# Interface mutations in an antibody Fv designed against a DUF4031 protein

## The starting interface

The starting design is an antibody Fv modelled against a DUF4031 domain-containing protein from Actinomycetota. All structures and outcomes described here come from computation, not from measurement.

Target sequence: MIYVDSPVWPAHGRLWAHLVSDTSLAELHIFAELLGAPRRGFDRDHYDIPSERVPVAIWLGAQATTSRHIARMLRAAGLRRPKHLTTPRPDLPVFLG

Starting design: VH: EVKLEESGGGLVQPGGSMKLSCATSGFTFSNYIMDWVRQSPEKGLEWVAEIYPKSNGYATYYAESVKGRFTISRDDSKRRVYLQMNTLRAEDTGIYYCTGGNVYYDYFQYWGQGTLVTVSA VL: DVVMTQTPLSLPVSLGNQASISCRSSQSLDDEFTDRSFHWYLQKPGQSPKLLIYKISNRYSGVPDRFSGSGSGTDFTLKISRVEAEDLGVYFCSQASEETTTFGSGTKLEIK

The predicted pose of the binder on its target:
Amino acid sequence: MIYVDSPVWPAHGRLWAHLVSDTSLAELHIFAELLGAPRRGFDRDHYDIPSERVPVAIWLGAQATTSRHIARMLRAAGLRRPKHLTTPRPDLPVFLG
Amino acid sequence: EVKLEESGGGLVQPGGSMKLSCATSGFTFSNYIMDWVRQSPEKGLEWVAEIYPKSNGYATYYAESVKGRFTISRDDSKRRVYLQMNTLRAEDTGIYYCTGGNVYYDYFQYWGQGTLVTVSA
Amino acid sequence: DVVMTQTPLSLPVSLGNQASISCRSSQSLDDEFTDRSFHWYLQKPGQSPKLLIYKISNRYSGVPDRFSGSGSGTDFTLKISRVEAEDLGVYFCSQASEETTTFGSGTKLEIK
């Protein structure tokens, strides 16, 4: 299953969401190719995707979920990355699209 | 109008079992994350258990203090969430709230009025 | 678990005066996936808790603009610019980490 959270993480003048698979990296890479997400957006266990692509990801079959649930899934797989210390995120409202 | 109504609380002996129920209306229950939160004078507010909607595989999470003893479940057709409590202890005494929030939030948007659980010999 | 420490535990205030409630977390709430998962709840006498402020500073629907939240890292503050009688009750802060949700012990707002 492919999951996506709310696009609240700011970088490069855009808002970003996390895209993950609870099944395999192979499933994630295939889905990302269908979504048109560039491989440079891949960070070990997830893709960062811009807010404008989130509705397309949901249309393709990604399930909306919380960032907390994504973090729990990545931790269970033993793949959780250390947080970047130099890029704080702004506080933004989360909503369903 | 949103409603959450807990039921099934009461007096129970240590080691006993009890099942709480929460009837809901006024929101799209099948899209919501449902939680149980309890309140006691000694420990204040404590999160107990959480169940994700069908779109998230009905994933469940538990506070360490209740793991292996409590089971959260839901029936989307009836718009109900349940808490099966086994091997009850005195420290499980409190008011149990049913809560809900949509899949994008990690806060408790809706709260019931609570049901009292008393575990005493 | 993340421990949330509220101060003061009891806050007597005159109507119309400003009130300020502090909440400190035992570890930074700055995180890549769960950042800003800090919220305030109000429990009025005889009622269940209700969401007041979400994501540090956002007022929930129907919350008057005399309520404001701020903070980052480990230190968070709720301010009420002009206390009214309807503001009486117990204020709880909370955080939602990857593992658990934890609450502060509460601050009881009382009218002098």

Numbering is sequential along each chain, and binder residues are marked heavy-chain or light-chain. The Fv straddles the target helix running from S67 to R75. Heavy-chain Y52, N56 and Y61 surround target H69, while CDR-H3 lies against target D5, S6, A64 and T66. Light-chain F33 sits between the helix and neighbouring target residues. Heavy-chain E50 and light-chain E98 and E99 form salt bridges with target arginines.

## The heavy-chain loops and the start of the helix

Heavy-chain V103M replaces a CDR-H3 valine that rests on target A64 and shares a backbone hydrogen bond with T66. Carrying this mutation, the binder is unchanged in predicted binding relative to the template, meaning the best design so far. The methionine contacts target T65 instead, suggesting some latitude here, and the template keeps valine.

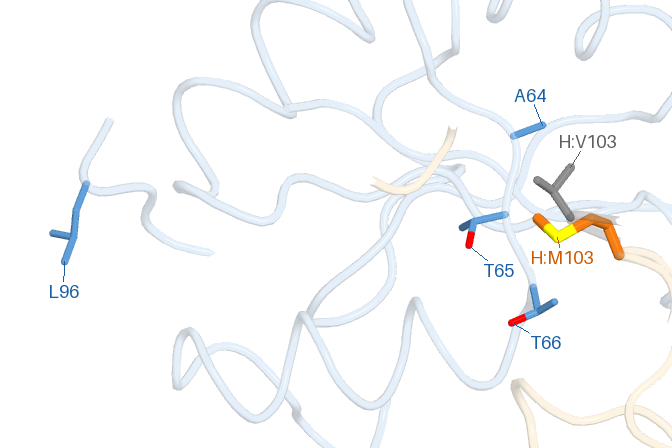
Heavy-chain V103M is shown with the old side chain gray, the new one orange, and target A64, T65, T66 and L96 blue. These views use one predicted model apiece and draw its polar contacts as dashes; the text counts only contacts that most of the models share.

Heavy-chain N56H alters a CDR-H2 asparagine that hydrogen-bonds to target T65 and the A64 backbone and lies against H69. Predicted affinity stands far below that of the template. The variant cannot be placed reliably on the target; the larger ring probably cannot reproduce the amide's hydrogen bonds in the same space.

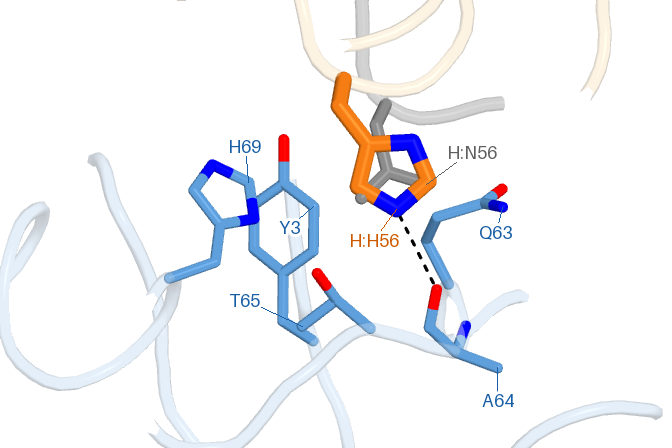
Heavy-chain N56H is shown with target Y3, Q63, A64, T65 and H69.

Heavy-chain Y104F removes the hydroxyl from a CDR-H3 ring touching target D5, S6 and A64. Bearing this substitution, the binder is predicted to bind much more strongly, and it becomes the template. Phenylalanine keeps those contacts and adds target V4 and I58. Without a polar group to bury, the ring probably settles better among these nonpolar residues.

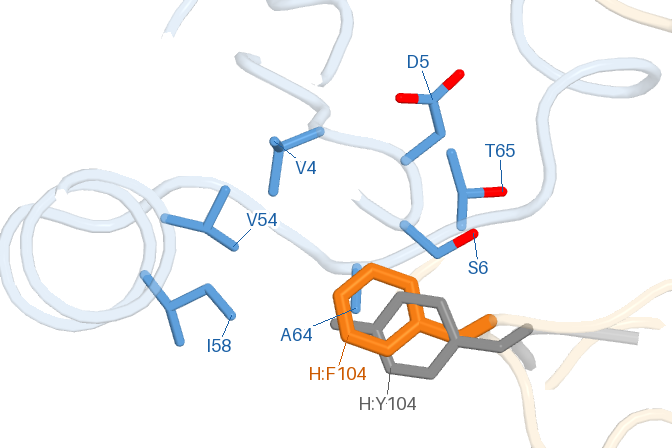
Heavy-chain Y104F is shown with target V4, D5, S6, I58 and A64.

Heavy-chain I33T changes a CDR-H1 residue that only grazes target T66. In terms of predicted binding, it is neither a gain nor a loss, and is not retained. Threonine makes no persistent contact, consistent with a peripheral position.

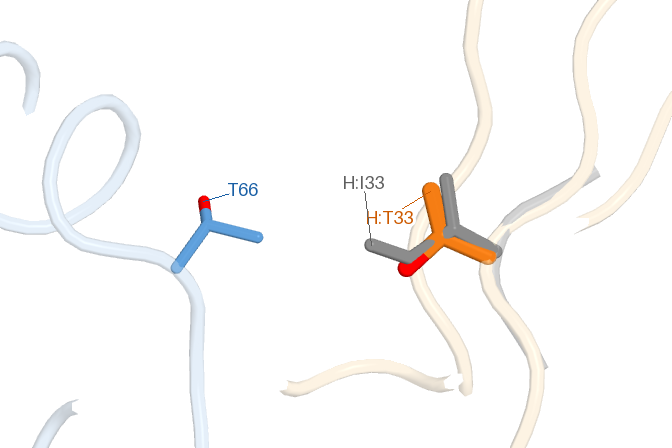
Heavy-chain I33T is shown beside target T66.

The variant heavy-chain D106L + light-chain T101K replaces an aspartate resting against target T66 and a threonine hydrogen-bonded to target R68. With both mutations, the binder is severely impaired in predicted binding. No dependable binding geometry emerges. Removing an acid and adding a base near the arginine-rich helix may cause repulsion, but neither mutation is tested alone.

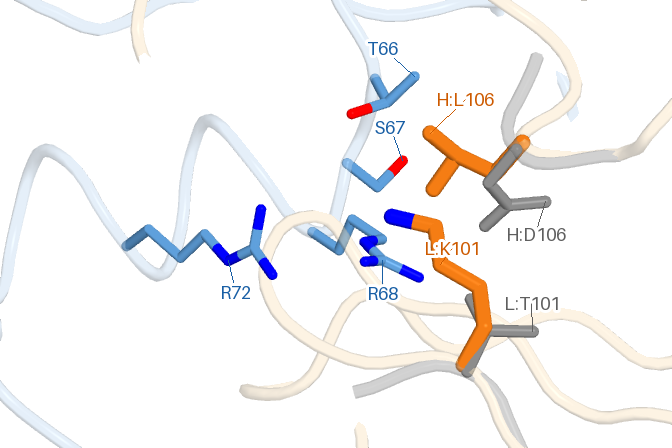
Heavy-chain D106L + light-chain T101K is overlaid on the template's pose, with target T66, S67, R68 and R72.

## The light-chain loops and the CDR-H2 edge

Light-chain T34I replaces a CDR-L1 threonine lying against target R68. Computed affinity stays level with that of the template, which is kept. Isoleucine also reaches target S67, but heavy-chain E50 loses its salt bridge to target R68, so the changes may cancel.

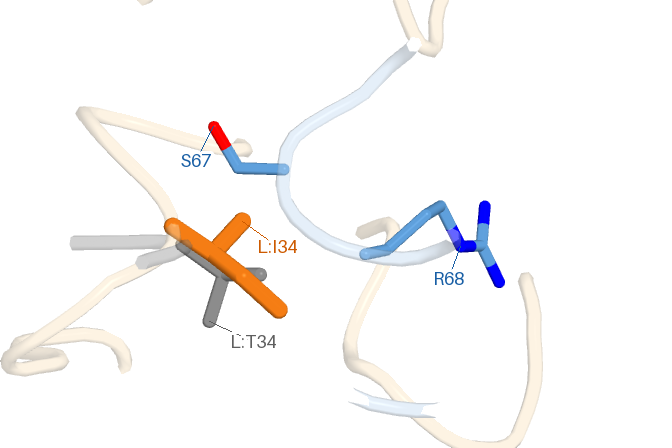
Light-chain T34I is shown with target S67 and R68.

Light-chain E98I removes a CDR-L3 glutamate that contacts target A71 and R72 and forms a salt bridge with R75. The variant is predicted to bind with unchanged strength and is not adopted. Isoleucine lies against target A71 and R75 and preserves the backbone hydrogen bond to R72. Nonpolar contact can apparently stand in for the charge pair.

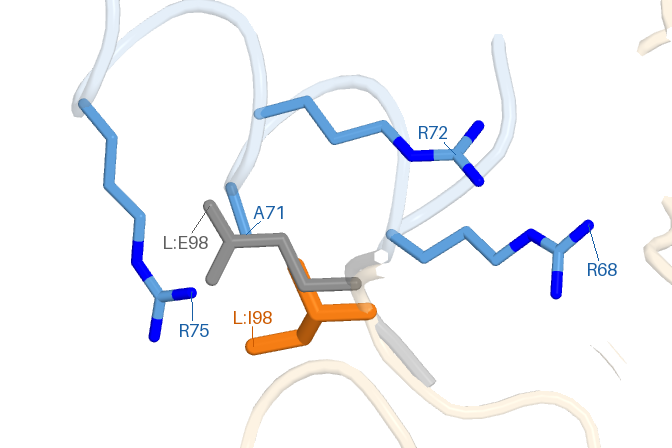
Light-chain E98I is shown with target R68, A71, R72 and R75.

Light-chain R36N shortens a CDR-L1 side chain that reaches target P10. For predicted binding, this is a step backward from the template. Asparagine holds no lasting contact with the target, probably because it is too short to span the gap.

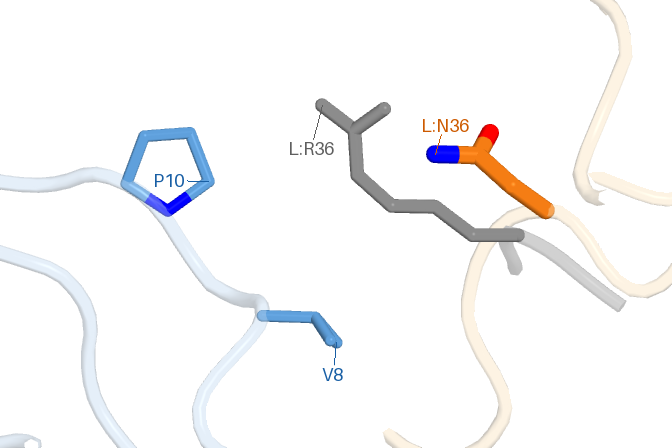
Light-chain R36N is shown with target V8 and P10.

Light-chain R36V exchanges the same arginine, with its contact to target P10, for a small nonpolar residue. Carrying valine, the binder is also impaired in modelled binding. The contact again disappears, suggesting that the position needs length, positive charge or both.

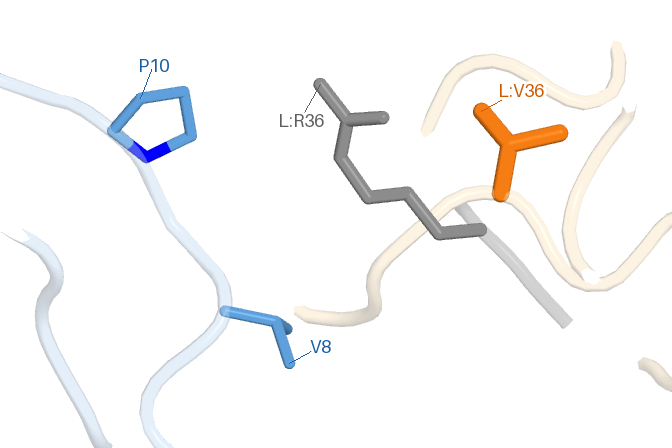
Light-chain R36V is shown with target V8 and P10.

Heavy-chain S55L+N56Y enlarges a serine that skims target Y3 and Q63, along with the asparagine bonded to target A64 and T65. Expected affinity falls far below that of the template, and the complex has no well-defined arrangement. The mutations are not separated, but the result resembles heavy-chain N56H and fits a site with little room for a ring.

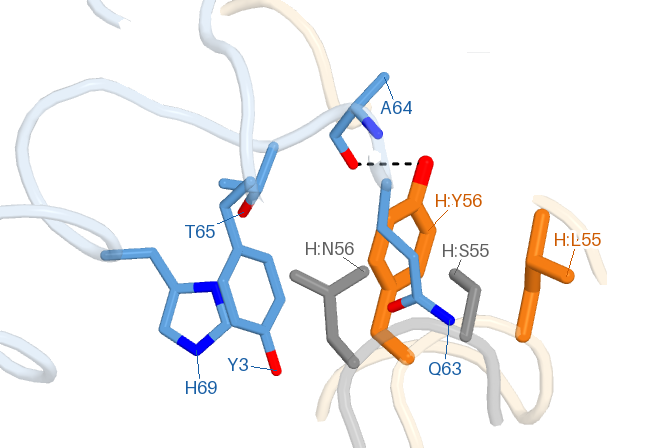
Heavy-chain S55L+N56Y is shown with target Y3, Q63, A64, T65 and H69.

Light-chain D35G removes a CDR-L1 side chain that has no stable contact with the target. Bearing glycine, the binder is predicted to bind more strongly and becomes the template. The glycine only brushes target W9, but light-chain R36 gains a hydrogen bond to the target V8 backbone, and light-chain E32 and T34 gain contacts with target R80 and S67, respectively. Glycine's backbone freedom probably lets its neighbours fit more closely.

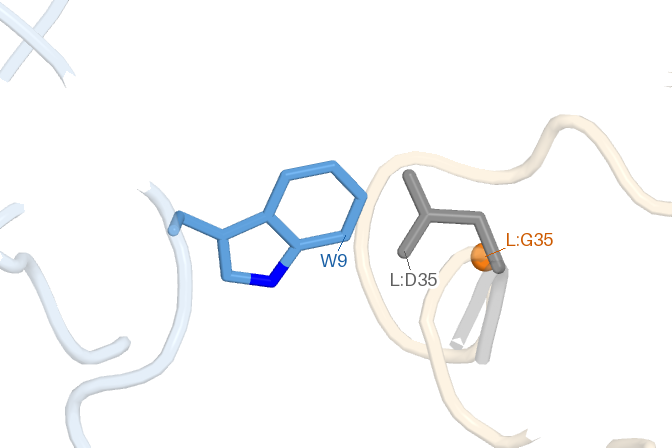
Light-chain D35G is shown beside target W9.

## The helix face and its adjoining pocket

The variant heavy-chain Y105H + light-chain E98D alters a tyrosine touching target S6 and the glutamate spanning target A71, R72 and R75. In predicted binding, it is a large step backward. Both new residues make only glancing contacts, the salt bridge from light-chain position 98 is lost, and heavy-chain F104 withdraws from target V4 and I58. Since light-chain E98I is tolerated, shorter reach or a displaced CDR-H3 seems a likelier cause than the missing salt bridge, although neither mutation is isolated.

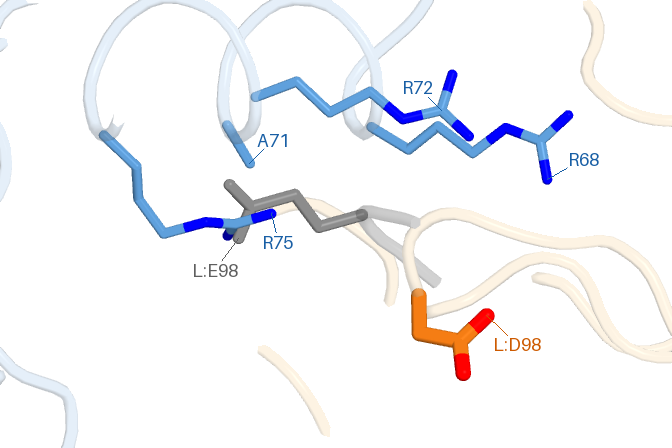
Light-chain E98D is shown with target R68, A71, R72 and R75.

Light-chain F33E puts a carboxylate in place of the ring enclosed by target H18, H46, S67, I70, A71, L74 and R80. With this mutation, the binder is impaired in predicted binding. Glutamate instead pairs with target R44, touches K83 and makes a backbone hydrogen bond to R80. These polar contacts apparently do not repay the loss of a buried aromatic ring.

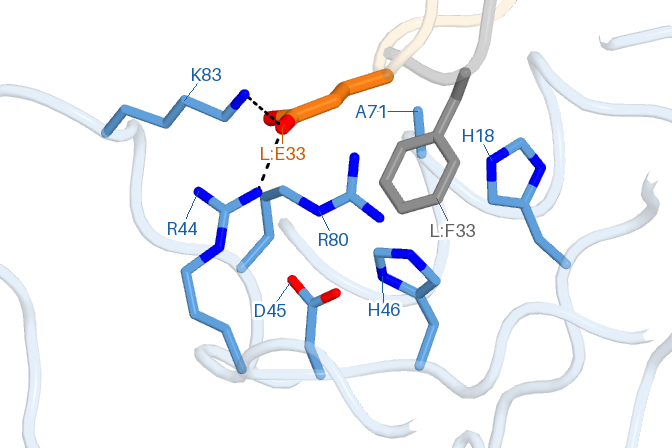
Light-chain F33E is shown with target H18, R44, H46, A71, R80 and K83.

Light-chain T100G strips the side chain from a CDR-L3 residue in marginal contact with target R68. Modelled affinity stands below that of the template. Glycine grazes target R72, and light-chain T101 loses its hydrogen bond to target R68. Here, added flexibility may loosen a loop that positions its neighbours.

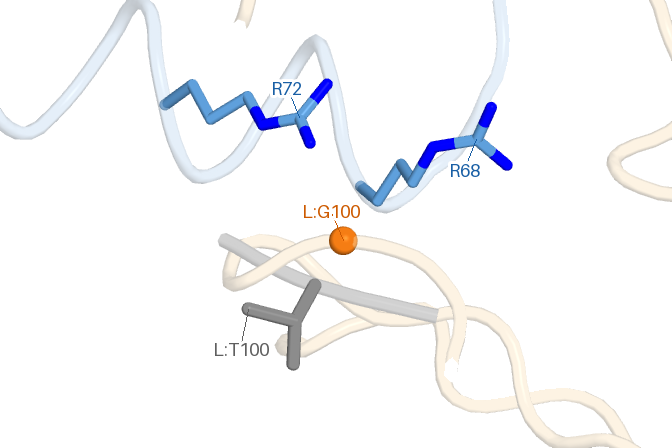
Light-chain T100G is shown with target R68 and R72.

## The target's N-terminal segment

Light-chain R36K+K55N changes an arginine that covers target V8, W9 and P10 and bonds to the V8 backbone, together with a CDR-L2 lysine touching V8. The variant is predicted to bind more strongly and becomes the template. Light-chain K36 still reaches target V8 and W9, consistent with a need for a long, basic side chain, while light-chain N55 scarcely meets target V8. Elsewhere, light-chain A96 regains contact with target R68, and the heavy-chain E50 salt bridge moves from target R68 to R72. These contacts do not clearly explain the gain, which cannot be assigned to either mutation.

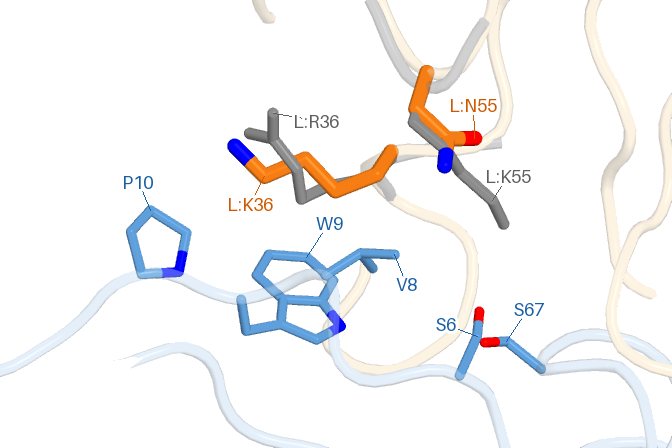
Light-chain R36K+K55N is shown with target S6, V8, W9, P10 and S67.

Heavy-chain F104L replaces the ring seated against target V4, D5, S6, I58 and A64. In terms of computed binding, this is a step backward, so phenylalanine stays. Leucine keeps the target A64 contact and makes a backbone hydrogen bond to S6, but no longer reaches V4, D5 or I58. Hydrophobicity alone seems insufficient without the ring's size and flat shape.

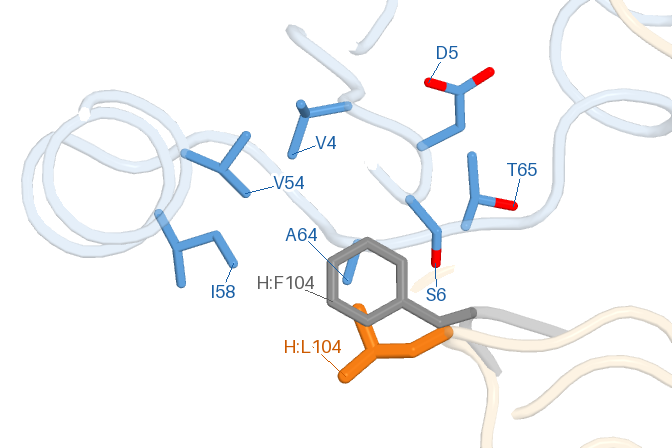
Heavy-chain F104L is shown with target V4, D5, S6, I58 and A64.

## The complete interface

The best design carries heavy-chain Y104F and light-chain D35G+R36K+K55N, and its predicted binding is far stronger than that of the starting design.

Final design: VH: EVKLEESGGGLVQPGGSMKLSCATSGFTFSNYIMDWVRQSPEKGLEWVAEIYPKSNGYATYYAESVKGRFTISRDDSKRRVYLQMNTLRAEDTGIYYCTGGNVFYDYFQYWGQGTLVTVSA VL: DVVMTQTPLSLPVSLGNQASISCRSSQSLDDEFTGKSFHWYLQKPGQSPKLLIYNISNRYSGVPDRFSGSGSGTDFTLKISRVEAEDLGVYFCSQASEETTTFGSGTKLEIK

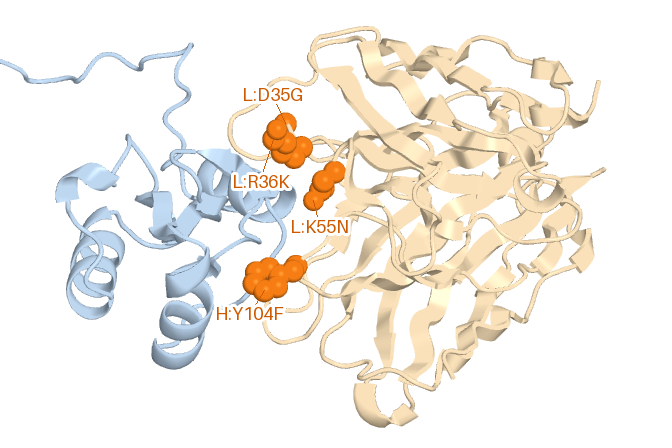
The final complex shows the target in pale blue, the binder in pale orange and the side chains that differ from the start as orange spheres.

The predictions favor a phenylalanine on each side of the target helix: heavy-chain F104 against target V4 and I58, and light-chain F33 against target I70 and L74. They also favor a compact amide at heavy-chain position 56, bonded to target A64 and T65. In CDR-L1, glycine is preferred at light-chain position 35, followed by a long, basic residue reaching target V8 and W9. Acidic and hydroxyl-bearing residues meet the helix arginines, although isoleucine serves about as well at light-chain position 98.

The predictions argue against rings at heavy-chain position 56, tyrosine or leucine at heavy-chain 104, an acid at light-chain 33, short residues at light-chain 36 and glycine at light-chain 100. Added positive charge near target R68 and a shortened acid at light-chain 98 also look unfavorable, though that evidence comes only from paired mutations.